Designing an antibody Fv against an Rrf2 family regulator

The target is an Rrf2 family transcriptional regulator from Alphaproteobacteria.

Target sequence: MRLSLHSDYALRILMALAATGRQMSVEEIAGQYGISRNHLAKVAQRLQALGYVSAQRGRGGGLTLARGADDVGVGTVVRQFENLEGLVECMDPATSTCPVCGGCGLQNALGGALAAFLAHLDGYTLTDLVPQPSRFRTLLGVA

Starting Fv, numbered sequentially along each chain: VH: QITLKESGPTLVKPTQTLTLTCTFSGFSLSTTNLAISWIRQPPGKALEWLALIYWKNRKVNNPSLKSRLTVTKDTSKNQVVLTMTNMDPVDTATYYCARRTELQILDYWGQGTLVTVSS VL: DIQMTQSPSSLSTSVGDRVTITCRASQGIYSQVAWYQQKPGKAPKLLIYEASKLQSGVASRFSGSGSGTDFTFTISSLQPEDVATYFCQQTMEQLLTFGQGTKLEIK

Modelled complex:
């Protein structure tokens, strides 16, 4: 099982901003992580729409956290950026062709596992993901 | 043996701030995936959750009451504290604290404390 | 957030009768529902979790079923000590939401 690119990038943007405590451009973040600027920009727009970051336009613009890192729930971000309705074919009602859908226990078992996965992440804040901000900045190659 | 108990004032005047303490034993919030939840019940009415605090200090307040609520914990004392500002007679209720497990169920509840808001 | 709509709001029936209470979620929650019993003047007590799993120490006359959005709580043969308010809770999301409750009385 793998988190989507969108959840991964959302958490990376947030961690970089939390670790530096400053404005960072999408170009800087994407460059330091070695990831697609275009994908990161789409995720940044979603983060702004959800109220996690503030964006300033123009030359010298960039992103800042719009919430305190202690107020950003990791499980909440994952729920907002993941499609959680399709872990297996029969859990996605729009595309299911499973002949035993509704008659087997797999859907409920995976629903319970999903609930447990999200419940674990619900205990974490963005602050918890960057316990040593100076160490994180060094590894990421930023000031 | 797991227990929770609510303590604090039973009578509060309108506009005052309510502070309730949940003291628990038989478990620690340092254990992963546990949380303490605050729930209230006006006399004869439905349960309403107020706030919760997780083992990692993640806090969530009911959005309809968000500006009025503060929840904190002291893990060394096995205590969680709820603060609610600007009390009004409509806030008269029995206040409970309860343990929330990794299954998101409330498996142990305190006995509750009735808080009356009147002059 | 996920709203839980419970029915009926009250129920009066006889000892030995089968009691059925329903709860509907505003969106699919798989089997992620719990049921509680609250006797007058007491804190709620967990009876059922994950729609159908009986909590330890709970009498076998209590049962639950359902998945998706529609859930049922059943008492197979009502006993005098079962007079209480019963309510459901969704266990899928961190924001706790409860059904409105069903007050059960004996005729």

All structures and binding effects described here are computer predictions, not measurements.

1. Problem: Light-chain Met92, in CDR-L3, rests against the target's Leu114 and Ala115. What does Met92Trp do? Solution: The change is predicted to improve binding and enters the running best. Trp92 keeps those contacts, reaches target Leu84 and Leu118, and hydrogen-bonds through its backbone to target Arg79. Its broad ring probably covers this hydrophobic patch more fully than methionine can.

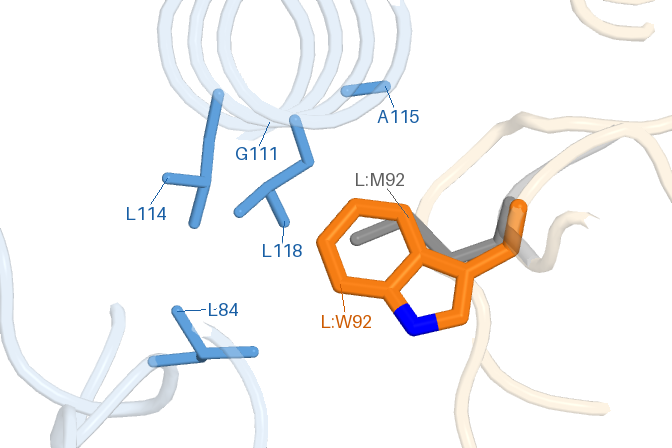
Light-chain Met92Trp is shown with the old side chain in gray, the new one in orange, and target residues including Leu84, Leu114, Ala115 and Leu118 in blue. Only one of the repeated predictions is pictured each time, with dashes for its possible hydrogen bonds; the description keeps to bonds found in a majority of the models.

2. Problem: Light-chain Gln32, in CDR-L1, touches target Ala115. How does Gln32Tyr fare? Solution: It is computed to be strongly unfavorable, so Gln32 stays. The variant cannot be placed reliably on the target. One possibility is that a rigid ring has too little room against this helix.

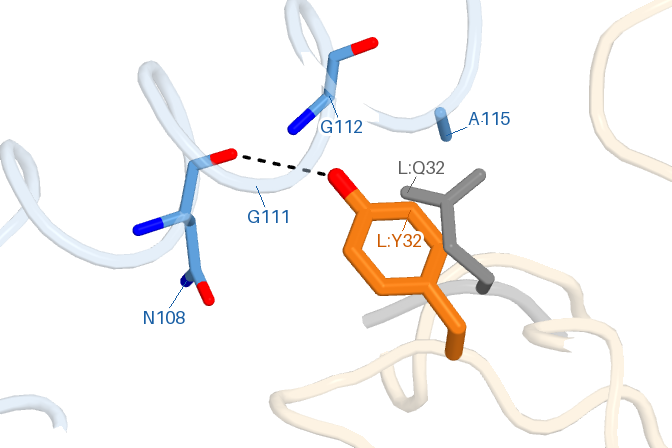
Light-chain Gln32Tyr appears beside target Asn108, Gly111, Gly112 and Ala115.

3. Problem: Heavy-chain Tyr54, in CDR-H2, lies against target Asp122 and Gly123. What follows from Tyr54Asp? Solution: This change is predicted to impair binding severely and is dropped. No trustworthy binding geometry emerges. Aspartate gives up the ring and would bring a negative charge near target Asp122, and either could be costly.

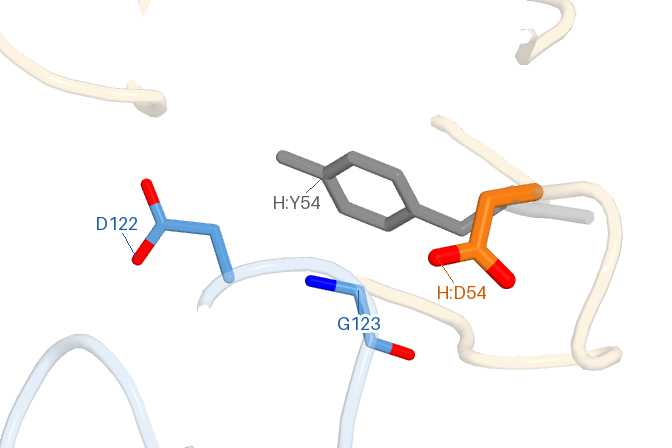
Heavy-chain Tyr54Asp is laid onto the earlier design's pose, next to target Asp122 and Gly123.

4. Problem: Light-chain Gln94, in CDR-L3, touches target Asp122 and hydrogen-bonds to its backbone. What is the effect of Gln94Pro? Solution: Proline is predicted to be helpful and is carried forward. It touches Asp122 without the hydrogen bond, and heavy-chain Arg58 now bonds to that backbone instead. Light-chain Ser31 loses its packing against target Asn108. Proline may stiffen the loop in a shape that suits the target.

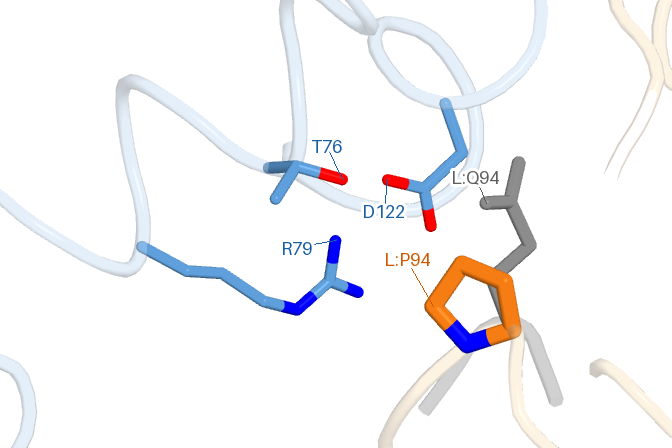
Light-chain Gln94Pro is shown with target Thr76, Arg79 and Asp122.

5. Problem: Heavy-chain Tyr54 still meets target Asp122 and Gly123. What happens when Tyr54Phe removes its hydroxyl? Solution: The change is predicted to be harmless but brings no clear gain, so the running best keeps tyrosine. Phe54 makes the same contacts, and light-chain Glu93 comes to touch target Arg79. The hydroxyl appears dispensable as long as the ring remains.

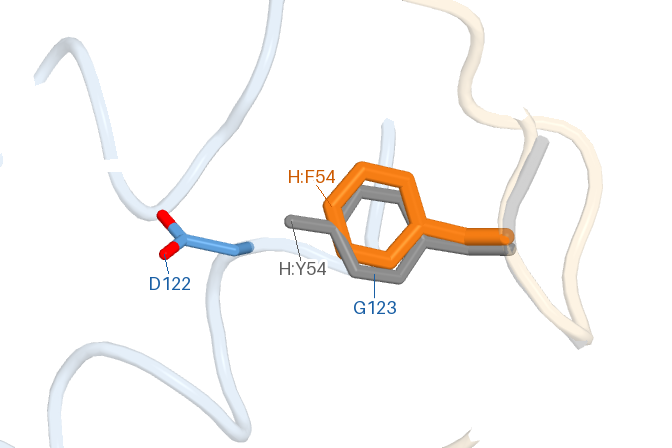
Heavy-chain Tyr54Phe is drawn beside target Asp122 and Gly123.

6. Problem: Tyr54His offers a different ring at the same heavy-chain contact with target Asp122 and Gly123. How does it compare? Solution: Histidine is computed to be highly unfavorable, and tyrosine stays. The modelled complex is too uncertain to read contacts from. A smaller, more polar ring probably cannot supply the packing surface that tyrosine and phenylalanine share.

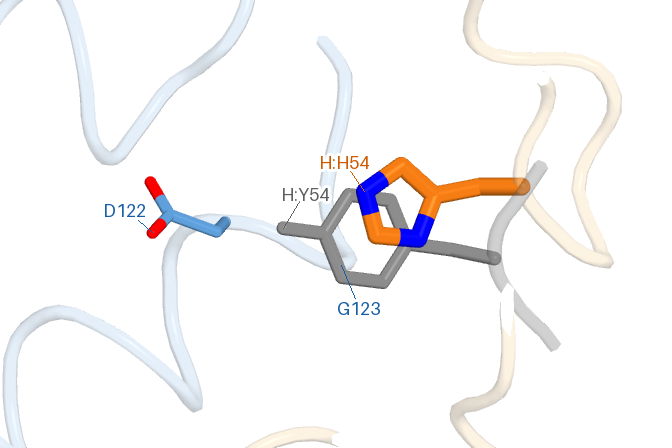
Heavy-chain Tyr54His appears with target Asp122 and Gly123.

7. Problem: Heavy-chain Lys56, in CDR-H2, lies along target Tyr124 and Asp128. What does reversing its charge with Lys56Glu do? Solution: The reversal is predicted to be very harmful, so Lys56 is retained. The variant has no dependable placement. A likely reason is that attraction to target Asp128 turns into repulsion.

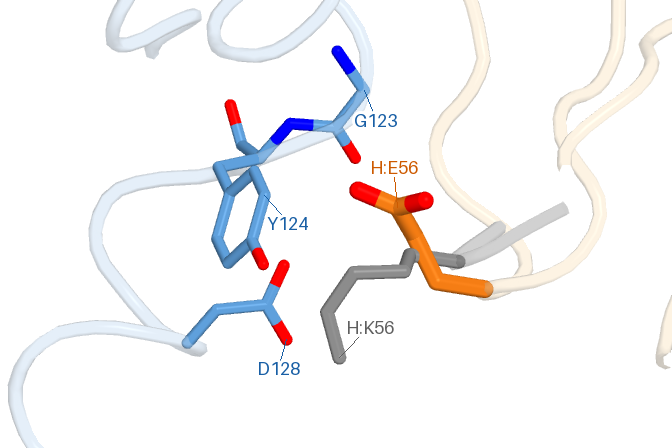
Heavy-chain Lys56Glu is overlaid on the earlier design's pose, with target Gly123, Tyr124 and Asp128.

8. Problem: This round tries heavy-chain Tyr54Asp with light-chain Pro94 in place, the tyrosine still touching target Asp122 and Gly123. What is the result in this setting? Solution: Once more it is computed to be strongly unfavorable and is set aside. Again no reliable complex forms in the model, which suggests that the light-chain proline does not relieve the need for a large ring here.

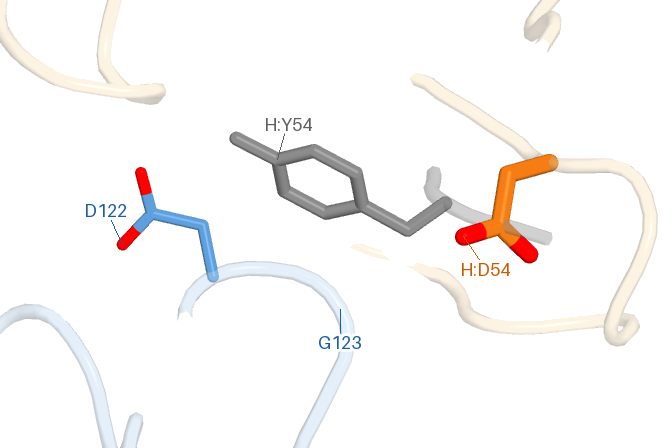
Heavy-chain Tyr54Asp is shown near target Asp122 and Gly123.

9. Problem: Light-chain Trp92 now covers target Leu114, Ala115 and Leu118, and its backbone bonds to target Arg79. How does Trp92Tyr turn out? Solution: Tyrosine is predicted to impair binding greatly, and Trp92 remains. The new contacts cannot be established. Since methionine is also accommodated here, the patch may want a hydrophobic side chain of suitable shape, which tyrosine with its polar tip may not provide.

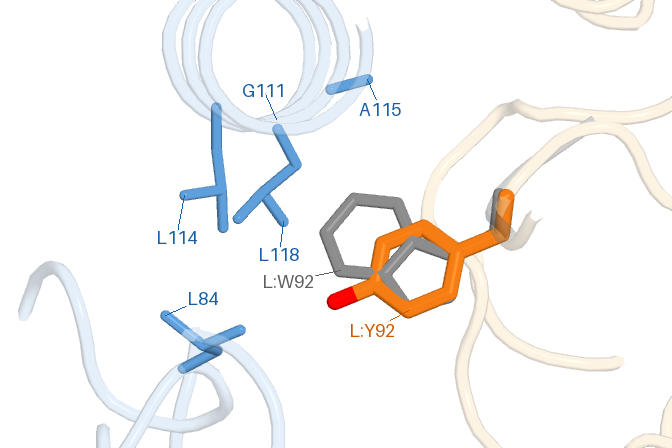
Light-chain Trp92Tyr is drawn among target Leu84, Leu114, Ala115 and Leu118.

10. Problem: Heavy-chain Ile36, in CDR-H1, makes no lasting contact with the target. What comes of Ile36Leu? Solution: The change is computed to be favorable and joins the running best. Leu36 has no lasting target contact either, so the interface does not explain the gain. An adjustment of packing within the antibody is possible.

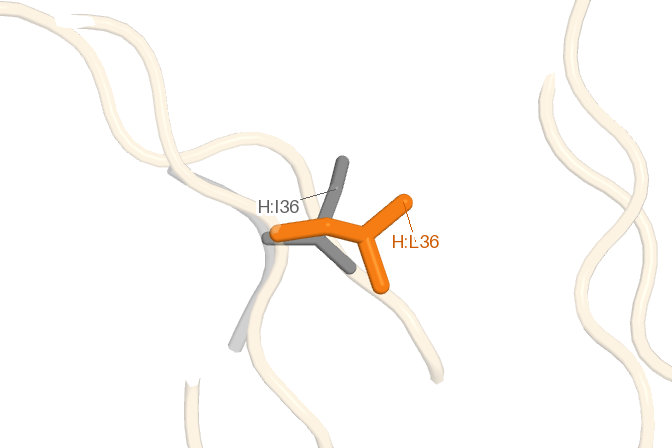
Heavy-chain Ile36Leu is shown with no target residue near enough to draw.

11. Problem: Heavy-chain Ser30, also in CDR-H1, has no consistent partner on the target. What does Ser30Thr bring? Solution: Threonine is predicted to improve binding and is kept. It gains no consistent partner, so contacts again leave the result unexplained. Its branched side chain might steady the loop.

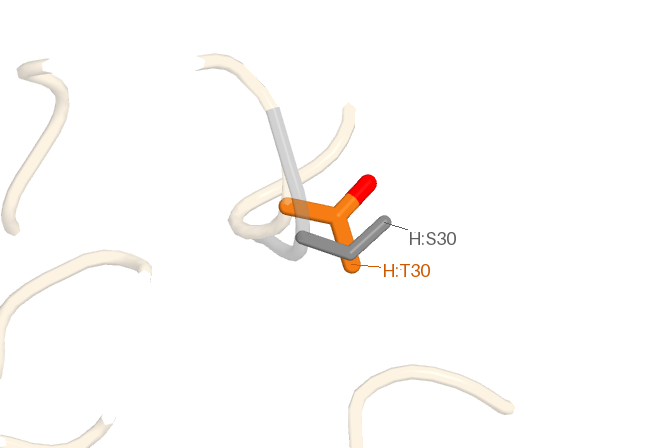
Heavy-chain Ser30Thr appears with no target residue in drawing range.

12. Problem: Light-chain Tyr30, in CDR-L1, hydrogen-bonds to the backbone of target Leu84 and touches target Met91, Gly111 and Leu114. What happens with Tyr30Thr? Solution: It is predicted to be harmful, leaving the running best as it is. Thr30 keeps only the Gly111 contact, and heavy-chain Arg58 loses a hydrogen bond to target Thr76. Threonine seems too short to span the surface that tyrosine reaches.

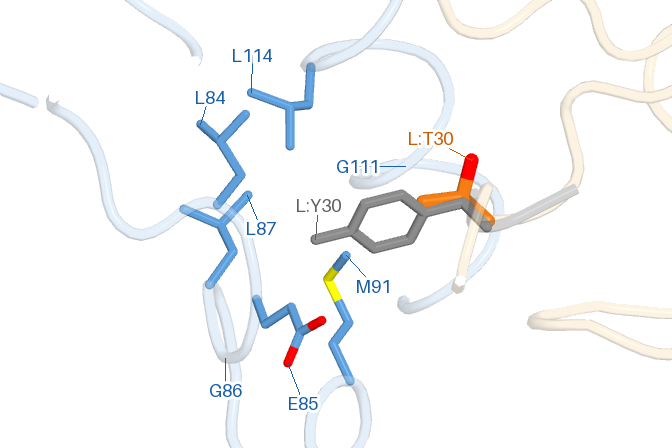
Light-chain Tyr30Thr is shown with target residues including Leu84, Met91, Gly111 and Leu114.

13. Problem: Light-chain Tyr30 has the same target partners, Leu84, Met91, Gly111 and Leu114. How does Tyr30Glu fare? Solution: Glutamate is computed to be very unfavorable and is not adopted. Like threonine, it touches only Gly111. Beyond losing the ring, it probably pays for placing a charge beside a largely nonpolar surface.

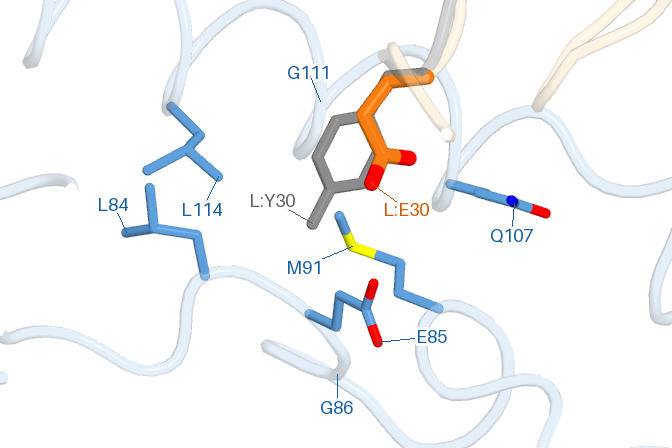
Light-chain Tyr30Glu appears near target Leu84, Met91, Gln107, Gly111 and Leu114.

14. Problem: Heavy-chain Trp55, in CDR-H2, sits against target His120, Gly123 and Tyr124. What is the effect of Trp55His? Solution: This change is predicted to impair binding sharply, so tryptophan stays. His55 holds no persistent contact with the target. The smaller ring probably cannot bridge these residues as the indole does.

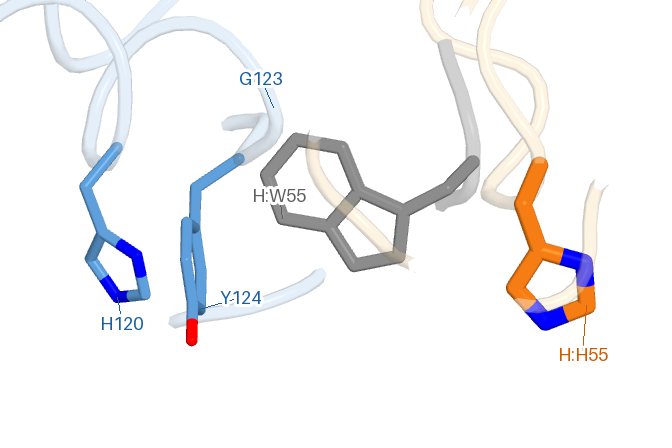
Heavy-chain Trp55His is drawn with target His120, Gly123 and Tyr124.

15. Problem: In the running best, light-chain Ser31 of CDR-L1 hydrogen-bonds to target Asn108. What does Ser31Lys do? Solution: Lysine is computed to be unfavorable, and Ser31 is retained. Lys31 touches Asn108 but makes no hydrogen bond to it, perhaps because the long side chain carries its polar end too far.

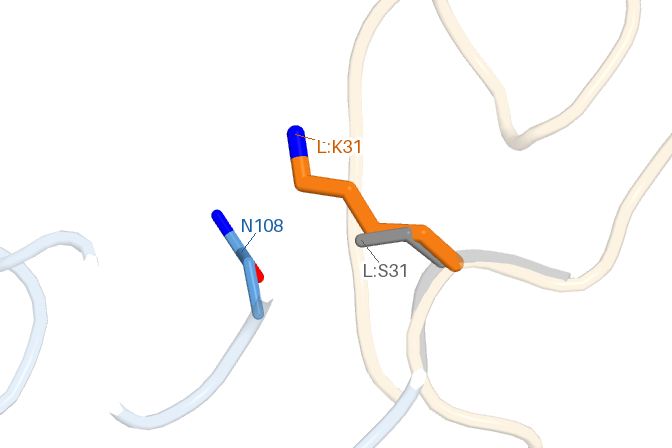
Light-chain Ser31Lys is shown beside target Asn108.

The overall best design combines heavy-chain Ser30Thr/Ile36Leu with light-chain Met92Trp/Gln94Pro. Together these changes are predicted to improve binding greatly over the start, although confidence in the modelled interface is only moderate.

Final Fv: VH: QITLKESGPTLVKPTQTLTLTCTFSGFSLTTTNLALSWIRQPPGKALEWLALIYWKNRKVNNPSLKSRLTVTKDTSKNQVVLTMTNMDPVDTATYYCARRTELQILDYWGQGTLVTVSS VL: DIQMTQSPSSLSTSVGDRVTITCRASQGIYSQVAWYQQKPGKAPKLLIYEASKLQSGVASRFSGSGSGTDFTFTISSLQPEDVATYFCQQTWEPLLTFGQGTKLEIK

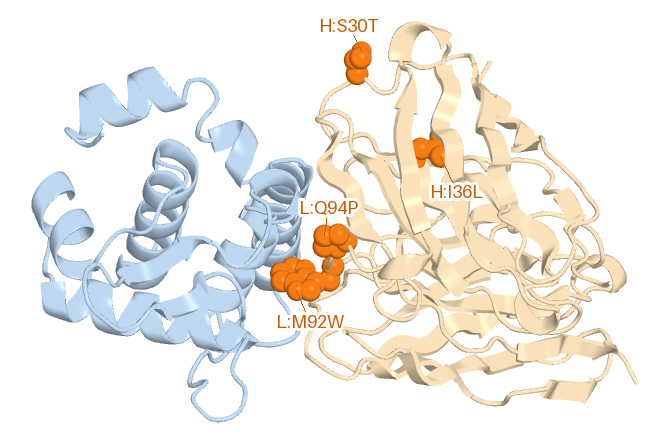
The whole final complex shows the target in pale blue, the binder in pale orange, and the side chains that differ from the start as orange spheres.

What, then, does this target want from a binder? On the light chain, the predictions favor tryptophan at 92 over the target's Leu84, Leu114, Ala115 and Leu118, and tyrosine at 30 for both packing and a hydrogen bond to the target's backbone. They also prefer a small hydrogen-bonding serine at 31, glutamine over tyrosine at 32, and proline at 94.

On the heavy chain, they favor a CDR-H2 that meets the target between His120 and Asp128 with tyrosine or phenylalanine at 54, tryptophan at 55 and positively charged lysine at 56. Heavy-chain Thr30 and Leu36 appear to help indirectly. Heavy-chain Asn33, Arg58 and Gln104 also contact the target, but their alternatives are untested.

The predictions argue against acidic residues at heavy-chain 54 and 56 or light-chain 30, and against shortening light-chain Tyr30 to threonine or lengthening light-chain Ser31 to lysine. They also warn against treating aromatic rings as interchangeable: histidine at heavy-chain 54 or 55 and tyrosine at light-chain 92 are each computed to be strongly unfavorable.